# Side-chain swaps in a minibinder for a helicase domain-containing protein

Target, a helicase domain-containing protein or one domain of it: MKNALVTVLSAMGERLVWLPEYDKVAAWLSDNNGKGLLLFGNCGRGKSLITRYAIPMLLRKFANRIVTVVDCGAQDVCIDEVLKRKFIALDDIGVEVDRVEFGTRRNVVVEIVNKVQDNPDRMVIASSNLSGEGIKERYGDRIYDRIKYLCYRVAFNGNSLRK

Starting binder, 73 residues: ETLAEQLDEFLAQHKGQSSPSLRREFLKFLFDLLQNGDKFSDRIIKYLKKIAEKHPELRKVVEFVLDIAKDPQ

Predicted structure:
């Protein structure tokens, strides 16, 4: 999977600067043991490119898994449609706004984490610019503990990739 | 019709972009289209191959996305 990840990242048209964090992503792609993936930290665009494009492409090609990509900043996210999908990539968790539907307050990240917790054939991949402490503050201890249980975590704390 | 229109609009909007930037954005654009529709029709596949012939700088991107879009059998 490392060579496949190198191929996808190189196809993005930028000079590839390989980070140690990418080795952890490649290891996860090779053997995830049913766990999802959380890429977090204040480091630059590598997380979104991996979460939004590299992982969905590679799982489609090599594992026959169609990953549904959710832009957490989008205004038009339909939680009920996303919950129907087994493999979900959440780009930029922490920025989403709670939605009020039929008088009920709903958060797409919370609902997906809970759904994956209850359904072991499901998987969540997520990226965030928040620290681990920031994710804990955003979602609370209970949801953060579930994220830690469900996901292999990769910290992106190195220097930002400049464009 | 709508996918072909979106492809034409993308190419028009990105006219004059550097080749590395264009390839990156086109790859993202094509994959976003693939994800929305699950697969490309034969007509769209032909159209993408025509774009690759007209724009040699995009040929590898088109080939890569079409390889990803194949149903693994």
């Amino acid at each position: 999977m490392k060579n496949a990840l190198v191929t996808v990242l190189s196809a993005m048209g930028e000079r590839l600067v390989w980070l140690p964090e990418y080795d952890k992503v490649a290891a996860w792609l090779s053997d995830n043991n049913g766990k999802g993936l959380l890429l977090f930290g204040n480091c630059g665009r590598g997380k979104s490119l991996i979460t939004r494009y590299a992982i969905p492409m590679l799982l489609r090609k090599f594992a026959n898994r169609i990953v549904t990509v959710v832009d957490c900043g989008a205004q038009d996210v339909c939680i009920d449609e996303v919950l129907k999908r087994k493999f979900i990539a959440l780009d930029d968790i922490g920025v989403e706004v709670d939605r009020v539907e039929f008088g009920t307050r709903r958060n797409v990240v919370v609902e997906i984490v809970n759904k994956v917790q209850d359904n072991p054939d499901r998987m969540v991949i997520a990226s965030s610019n928040l620290s681990g402490e920031g994710i804990k503050e955003r979602y609370g201890d209970r949801i953060y503990d579930r994220i830690k249980y469900l996901c292999y975590r990769v910290a992106f704390n190195g220097n930002s990739l400049r464009k | 019709e709508t996918l072909a229109e979106q492809l034409d609009e993308f190419l028009a909007q990105h006219k004059g972009q550097s080749s590395p930037s264009l390839r990156r954005e086109f790859l993202k654009f094509l994959f976003d289209l693939l994800q929305n529709g699950d697969k490309f029709s034969d007509r769209i596949i032909k159209y993408l191959k025509k774009i690759a012939e007209k724009h040699p700088e995009l040929r590898k991107v088109v080939e890569f996305v079409l390889d990803i879009a194949k149903d693994p059998q």

The target site combines nonpolar residues (Val8, Ala11, Met12, Pro56, Met57) with Tyr53, acidic Glu14, basic Arg60 and Lys61, and a loop containing Asn64, Ile66 and Val67. The binder faces it mainly with helices 2 and 4.

All structures and binding outcomes here are computed, not measured. Each candidate is built from and compared with the template, the best design so far.

## Candidate 1

Problem: In what direction, if any, would Q35W move predicted binding?

Solution: Downward. The binder's Gln35, in helix 2, hydrogen-bonds to the backbone of target Val67. With tryptophan, no reliable pose emerges; the bulky ring may not fit where a slim amide does. The template stays.

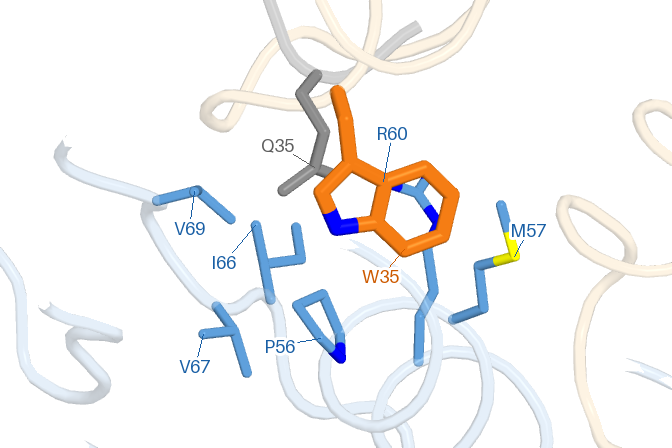
Q35W near target Arg60 and Val67, with the old side chain gray, the new one orange and target residues blue. Dashes in these pictures mark polar contacts in a single prediction; the discussion ignores those that don't recur across predictions.

## Candidate 2

Problem: Characterise the predicted effect of L34N with F64L.

Solution: Strongly unfavourable, and the pose is uncertain. The template's Leu34 (helix 2) rests against target Arg60, and its Phe64 (helix 4) against target Val8. Both swaps reduce nonpolar surface, so either could be responsible. Neither is kept.

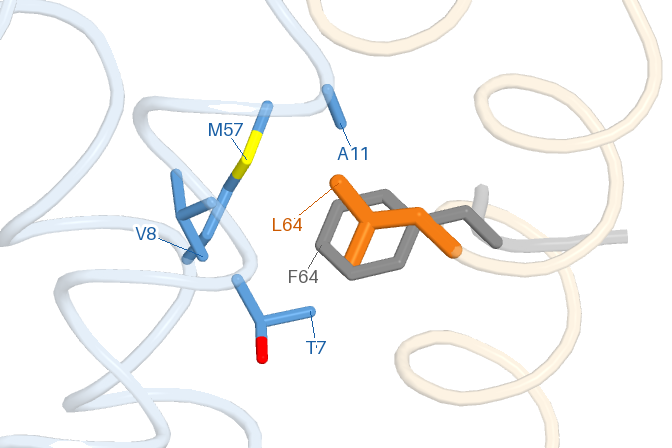
F64L near target Val8, Ala11 and Met57.

## Candidate 3

Problem: What's the verdict on D71G?

Solution: Favourable: predicted binding improves greatly. The binder's Asp71, in the tail after helix 4, has no consistent target contact, and glycine only grazes target Arg60 and Lys61. Elsewhere, binder Gln35 gains a hydrogen bond to Arg60, Asp38 meets target Ile66, and Phe64 reaches target Ala11. Glycine's small size and flexibility may let the binder settle closer. This becomes the template.

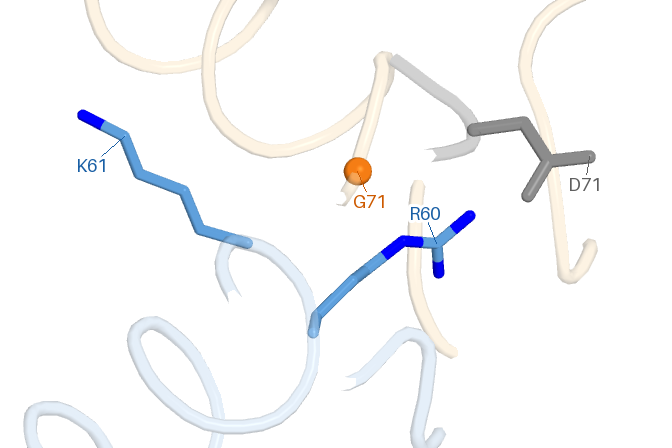
D71G near target Arg60 and Lys61, with the old binder laid onto the new pose.

## Candidate 4

Problem: What's the binding outcome of K28R with D38G?

Solution: No meaningful shift is predicted. In binder helix 2, Arg28 keeps lysine's contact with target Tyr53 but loses Met12. In the following loop, Gly38 gives up aspartate's contact with target Ile66 and salt bridge with Arg85, yet retains the backbone hydrogen bond to Arg60. That bond may matter more than the side chain. The template stands.

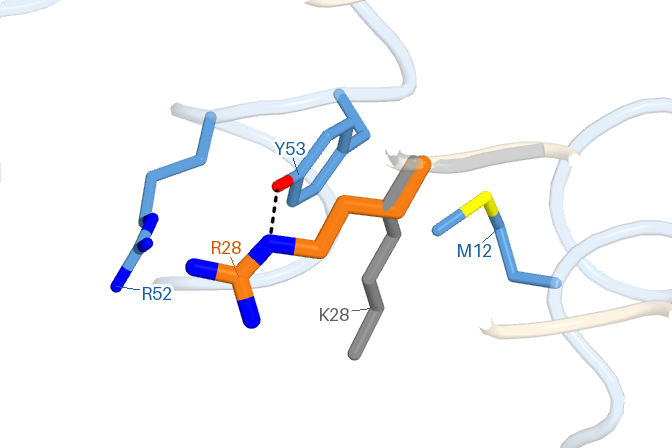
K28R near target Met12, Arg52 and Tyr53.

## Candidate 5

Problem: In what direction, if any, would K39E move predicted binding?

Solution: It stays about level. Lysine and glutamate at this binder loop position both just brush target Arg60, probably too lightly for charge reversal to matter. Binder Arg24 gains contact with target Glu14, but the swap is not kept.

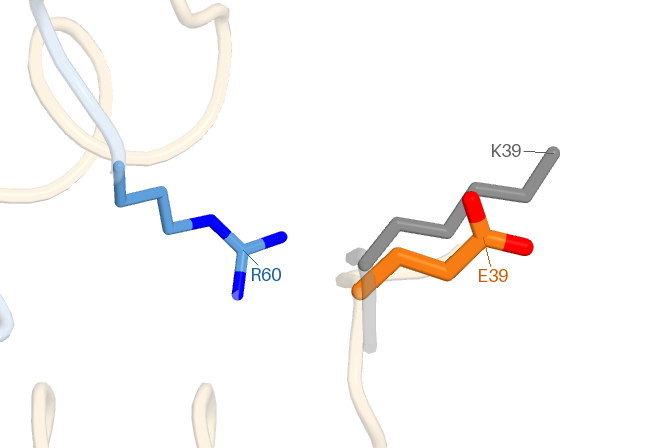
K39E near target Arg60.

## Candidate 6

Problem: Characterise the predicted effect of D38E, F64Y and G71A together.

Solution: Binding is expected to suffer badly. The pose shifts, and the binder's longer Glu38 loses aspartate's hold on target Arg60, Ile66 and Arg85. Binder Tyr64 keeps target Val8 but trades Ala11 for Met57. Ala71 has no lasting contact, and neighbouring Pro72 leaves target Phe62 and Ala63. No single swap can be blamed, and all are dropped.

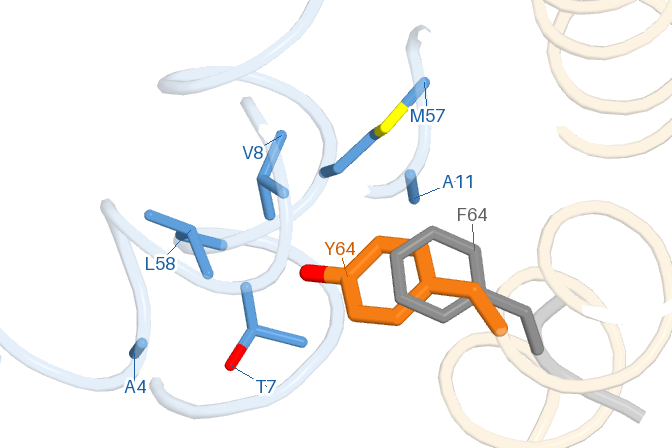
F64Y near target Val8, Ala11 and Met57.

## Candidate 7

Problem: What's the verdict on L27D, K28L and L34F, all in helix 2?

Solution: Unfavourable, with much weaker predicted binding and no dependable pose. The template's Leu27 lies against target Ala11, Met12 and Met57, where a charged aspartate would probably be costly. Changing Lys28, beside target Met12 and Tyr53, or Leu34, beside Arg60, could also contribute. The template remains.

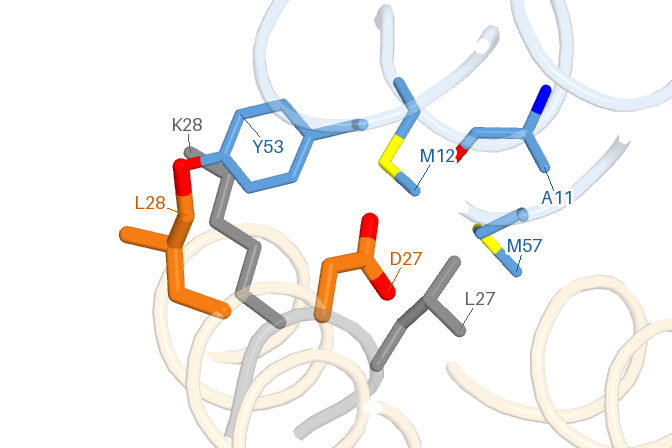
L27D and K28L near target Ala11, Met12, Tyr53 and Met57.

## Candidate 8

Problem: What's the binding outcome of K28L, D38Q and G71A?

Solution: A large predicted reduction, with the binder's placement unresolved. The swaps shorten the side chain facing target Met12 and Tyr53, remove the charge paired with target Arg85, and add a methyl group to the binder's tail. Their effects cannot be separated, and none carries forward.

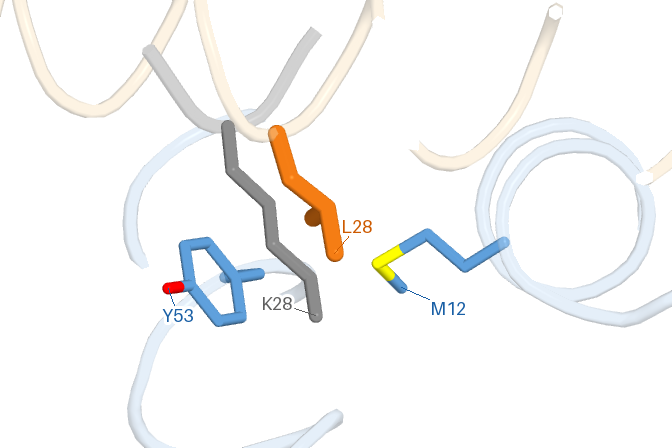
K28L near target Met12 and Tyr53.

## Candidate 9

Problem: In what direction, if any, would L34F with G71Y move predicted binding?

Solution: Sharply downward, without a trustworthy pose. Both binder positions lie by target Arg60, so aromatic rings in place of leucine and glycine may crowd it. The template is unchanged.

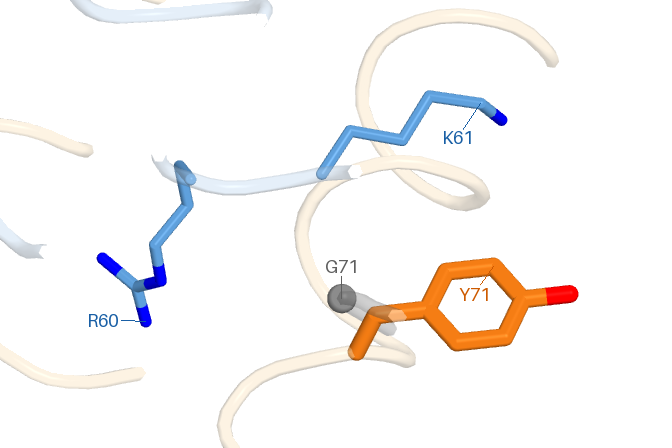
G71Y near target Arg60 and Lys61.

## Candidate 10

Problem: Characterise the predicted effect of K28R, D38Q and F64L together.

Solution: Strongly unfavourable. Binder Arg28 still touches target Tyr53 but approaches the like-charged Arg52. Gln38 loses aspartate's contacts, and Leu64 keeps target Val8 without Ala11. Binder Leu34 gains a backbone hydrogen bond to target Arg60, but Arg24, Leu27 and Phe31 each lose contact area. K28R is tolerated in candidate 4, which casts suspicion on the other swaps or the combination. All are discarded.

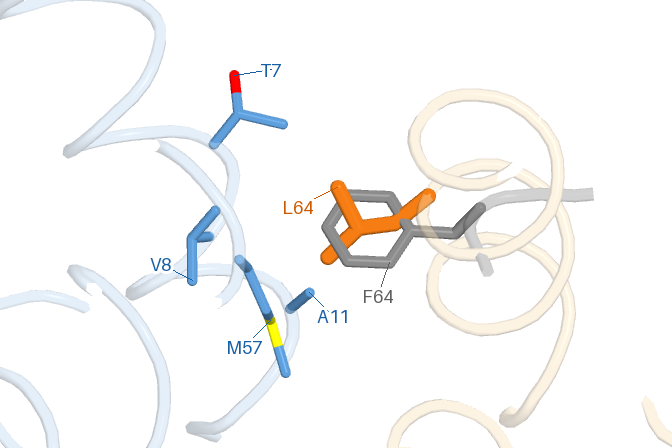
F64L near target Val8, Ala11 and Met57.

## Candidate 11

Problem: What's the verdict on G71V?

Solution: Unfavourable, with far weaker predicted binding. Unlike glycine, binder Val71 nestles against target Arg60, Asn64 and Ile66, and its backbone hydrogen-bonds to Arg60. Binder helix 4 gains contacts too. However, binder Asp38 loses both Arg60 and Ile66, suggesting that the tail displaces a more useful interaction. Glycine stays.

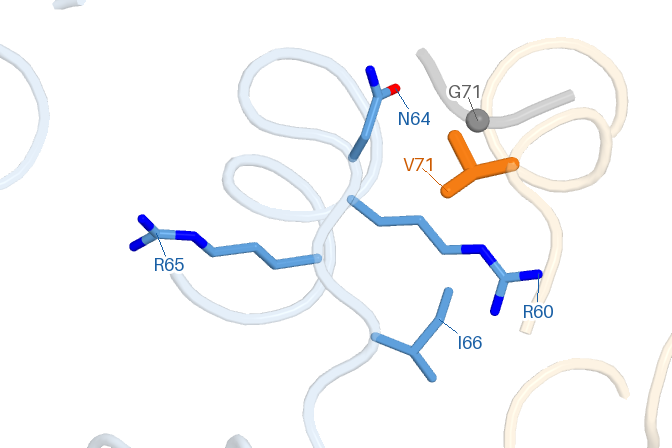
G71V near target Arg60, Asn64 and Ile66, with the old binder laid onto the new pose.

## Candidate 12

Problem: What's the binding outcome of Q35N with K39Y?

Solution: A predicted improvement. The binder's shorter Asn35 preserves glutamine's hydrogen bonds to target Arg60 and the Val67 backbone. Tyr39 gives up lysine's faint touch on Arg60, while binder Arg24 gains contact with target Glu14. A shorter amide may lose less freedom on binding, but neither swap is tested alone. Both enter the template.

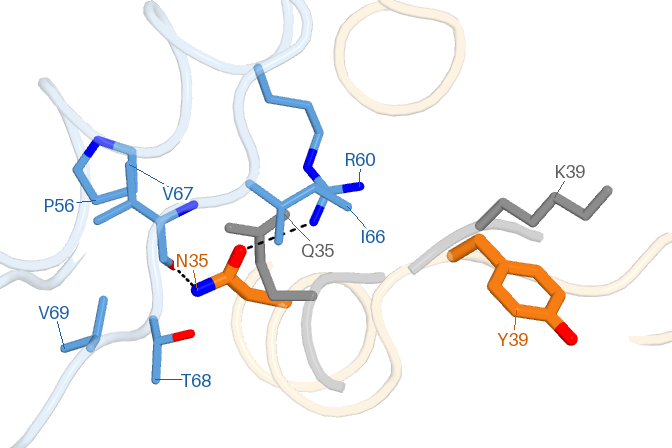
Q35N and K39Y near target Arg60, Ile66 and Val67.

## Candidate 13

Problem: In what direction, if any, would R24H move predicted binding?

Solution: It hardly moves. Histidine in binder helix 2 keeps arginine's contacts with target Met12 and Gly13 but loses Glu14, including the salt bridge. That ion pair seems dispensable. The template retains arginine.

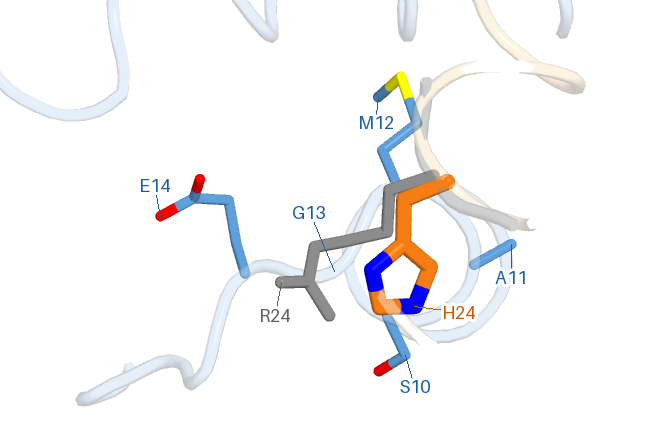
R24H near target Met12, Gly13 and Glu14.

## Candidate 14

Problem: Characterise the predicted effect of P20E.

Solution: Neutral: binding is essentially unaltered. Neither proline nor glutamate engages the target from this spot early in binder helix 2. Proline stays.

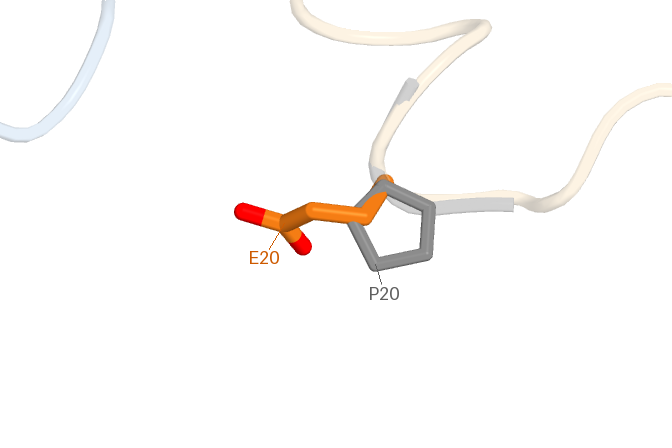
P20E, with no target residue close enough to draw.

## Candidate 15

Problem: What's the verdict on L34A?

Solution: Unfavourable, with much weaker predicted binding. Alanine loses leucine's contact with target Arg60, and binder Asn35 and Asp38 lose their hydrogen bonds to that arginine. Asn35 moves from target Val67 to Val69, while binder Asp32 gains a salt bridge with target Arg52. Leucine may hold Arg60 in place for its polar partners, and it stays in the template.

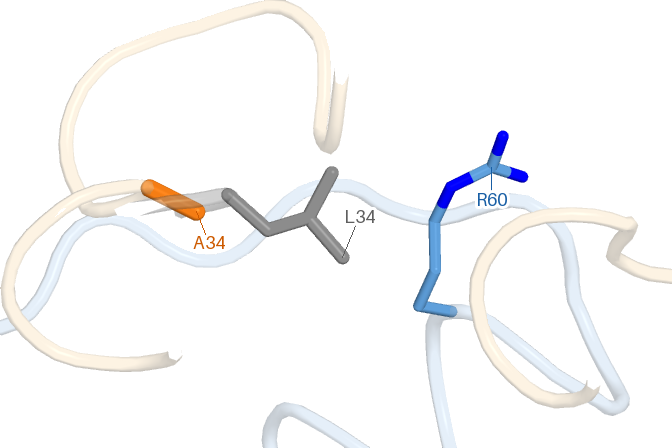
L34A near target Arg60.

## Candidate 16

Problem: What's the binding outcome of R43A with E57Q?

Solution: No meaningful shift is predicted. These binder positions, in helices 3 and 4, make no sustained target contact before or after, which probably explains why their charges matter little. Neither swap is adopted.

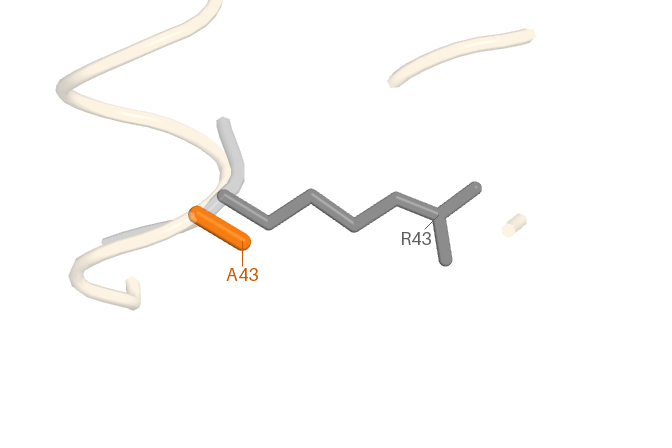
R43A, with no target residue close enough to draw.

## Candidate 17

Problem: In what direction, if any, would Q17E, D32E and G37A move predicted binding?

Solution: Upward. Binder Glu32 keeps aspartate's hydrogen bond and packing with target Tyr53, although binder Phe31 loses touch with that ring. Binder positions 17 (loop) and 37 (helix 2) stay clear of the target. The contacts do not explain the gain. Glutamate and alanine favour helices more than aspartate and glycine do, which might steady helix 2, but no swap is isolated. All three are kept.

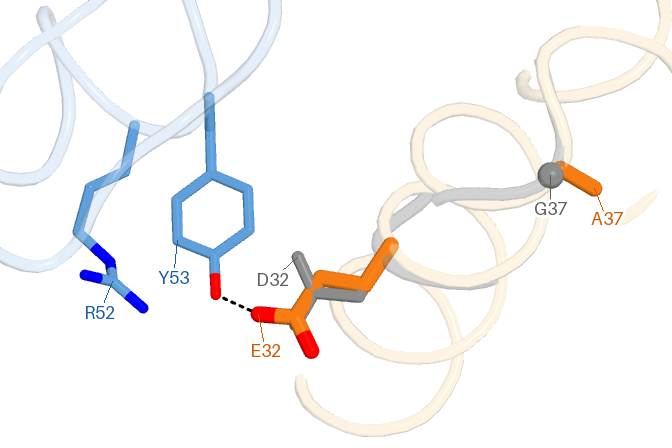
D32E and G37A near target Arg52 and Tyr53.

## What this target wants

Candidate 17 is the best design overall, carrying Q17E, D32E, Q35N, G37A, K39Y and D71G. Its modelled interface is confident, and it is predicted to bind far better than the start.

Final binder: ETLAEQLDEFLAQHKGESSPSLRREFLKFLFELLNNADYFSDRIIKYLKKIAEKHPELRKVVEFVLDIAKGPQ

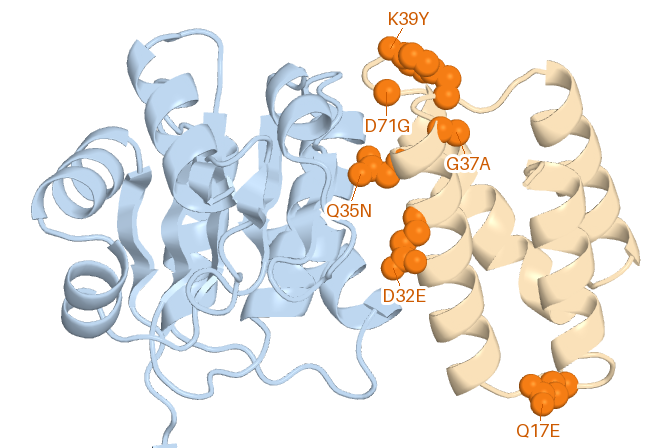
The final complex, with the target pale blue, the binder pale orange and side chains that differ from the start as orange spheres.

Around target Arg60, the predictions favour leucine at binder position 34, a small amide at 35 that also reaches the Val67 backbone, and a backbone hydrogen bond from 38, where aspartate or glycine serves. At 71 they favour glycine, even over a residue making more contacts.

The modelled nonpolar interface rests on binder Leu27, Phe31, Phe64 and Ile68, which cover target Val8, Ala11, Met12, Pro56 and Met57. An acid at binder position 32 hydrogen-bonds to target Tyr53, with Lys28 alongside. Binder Asp67 pairs with target Lys61, though this is never tested. Binder positions 20, 24, 39, 43 and 57 tolerate the swaps tried.

The predictions argue against alanine at 34, tryptophan at 35, and valine or aspartate at 71. Aspartate at 27, leucine at 28, asparagine or phenylalanine at 34, glutamate or glutamine at 38, leucine or tyrosine at 64, and alanine or tyrosine at 71 are also suspect, but they appear only in combinations, so their individual costs are unknown.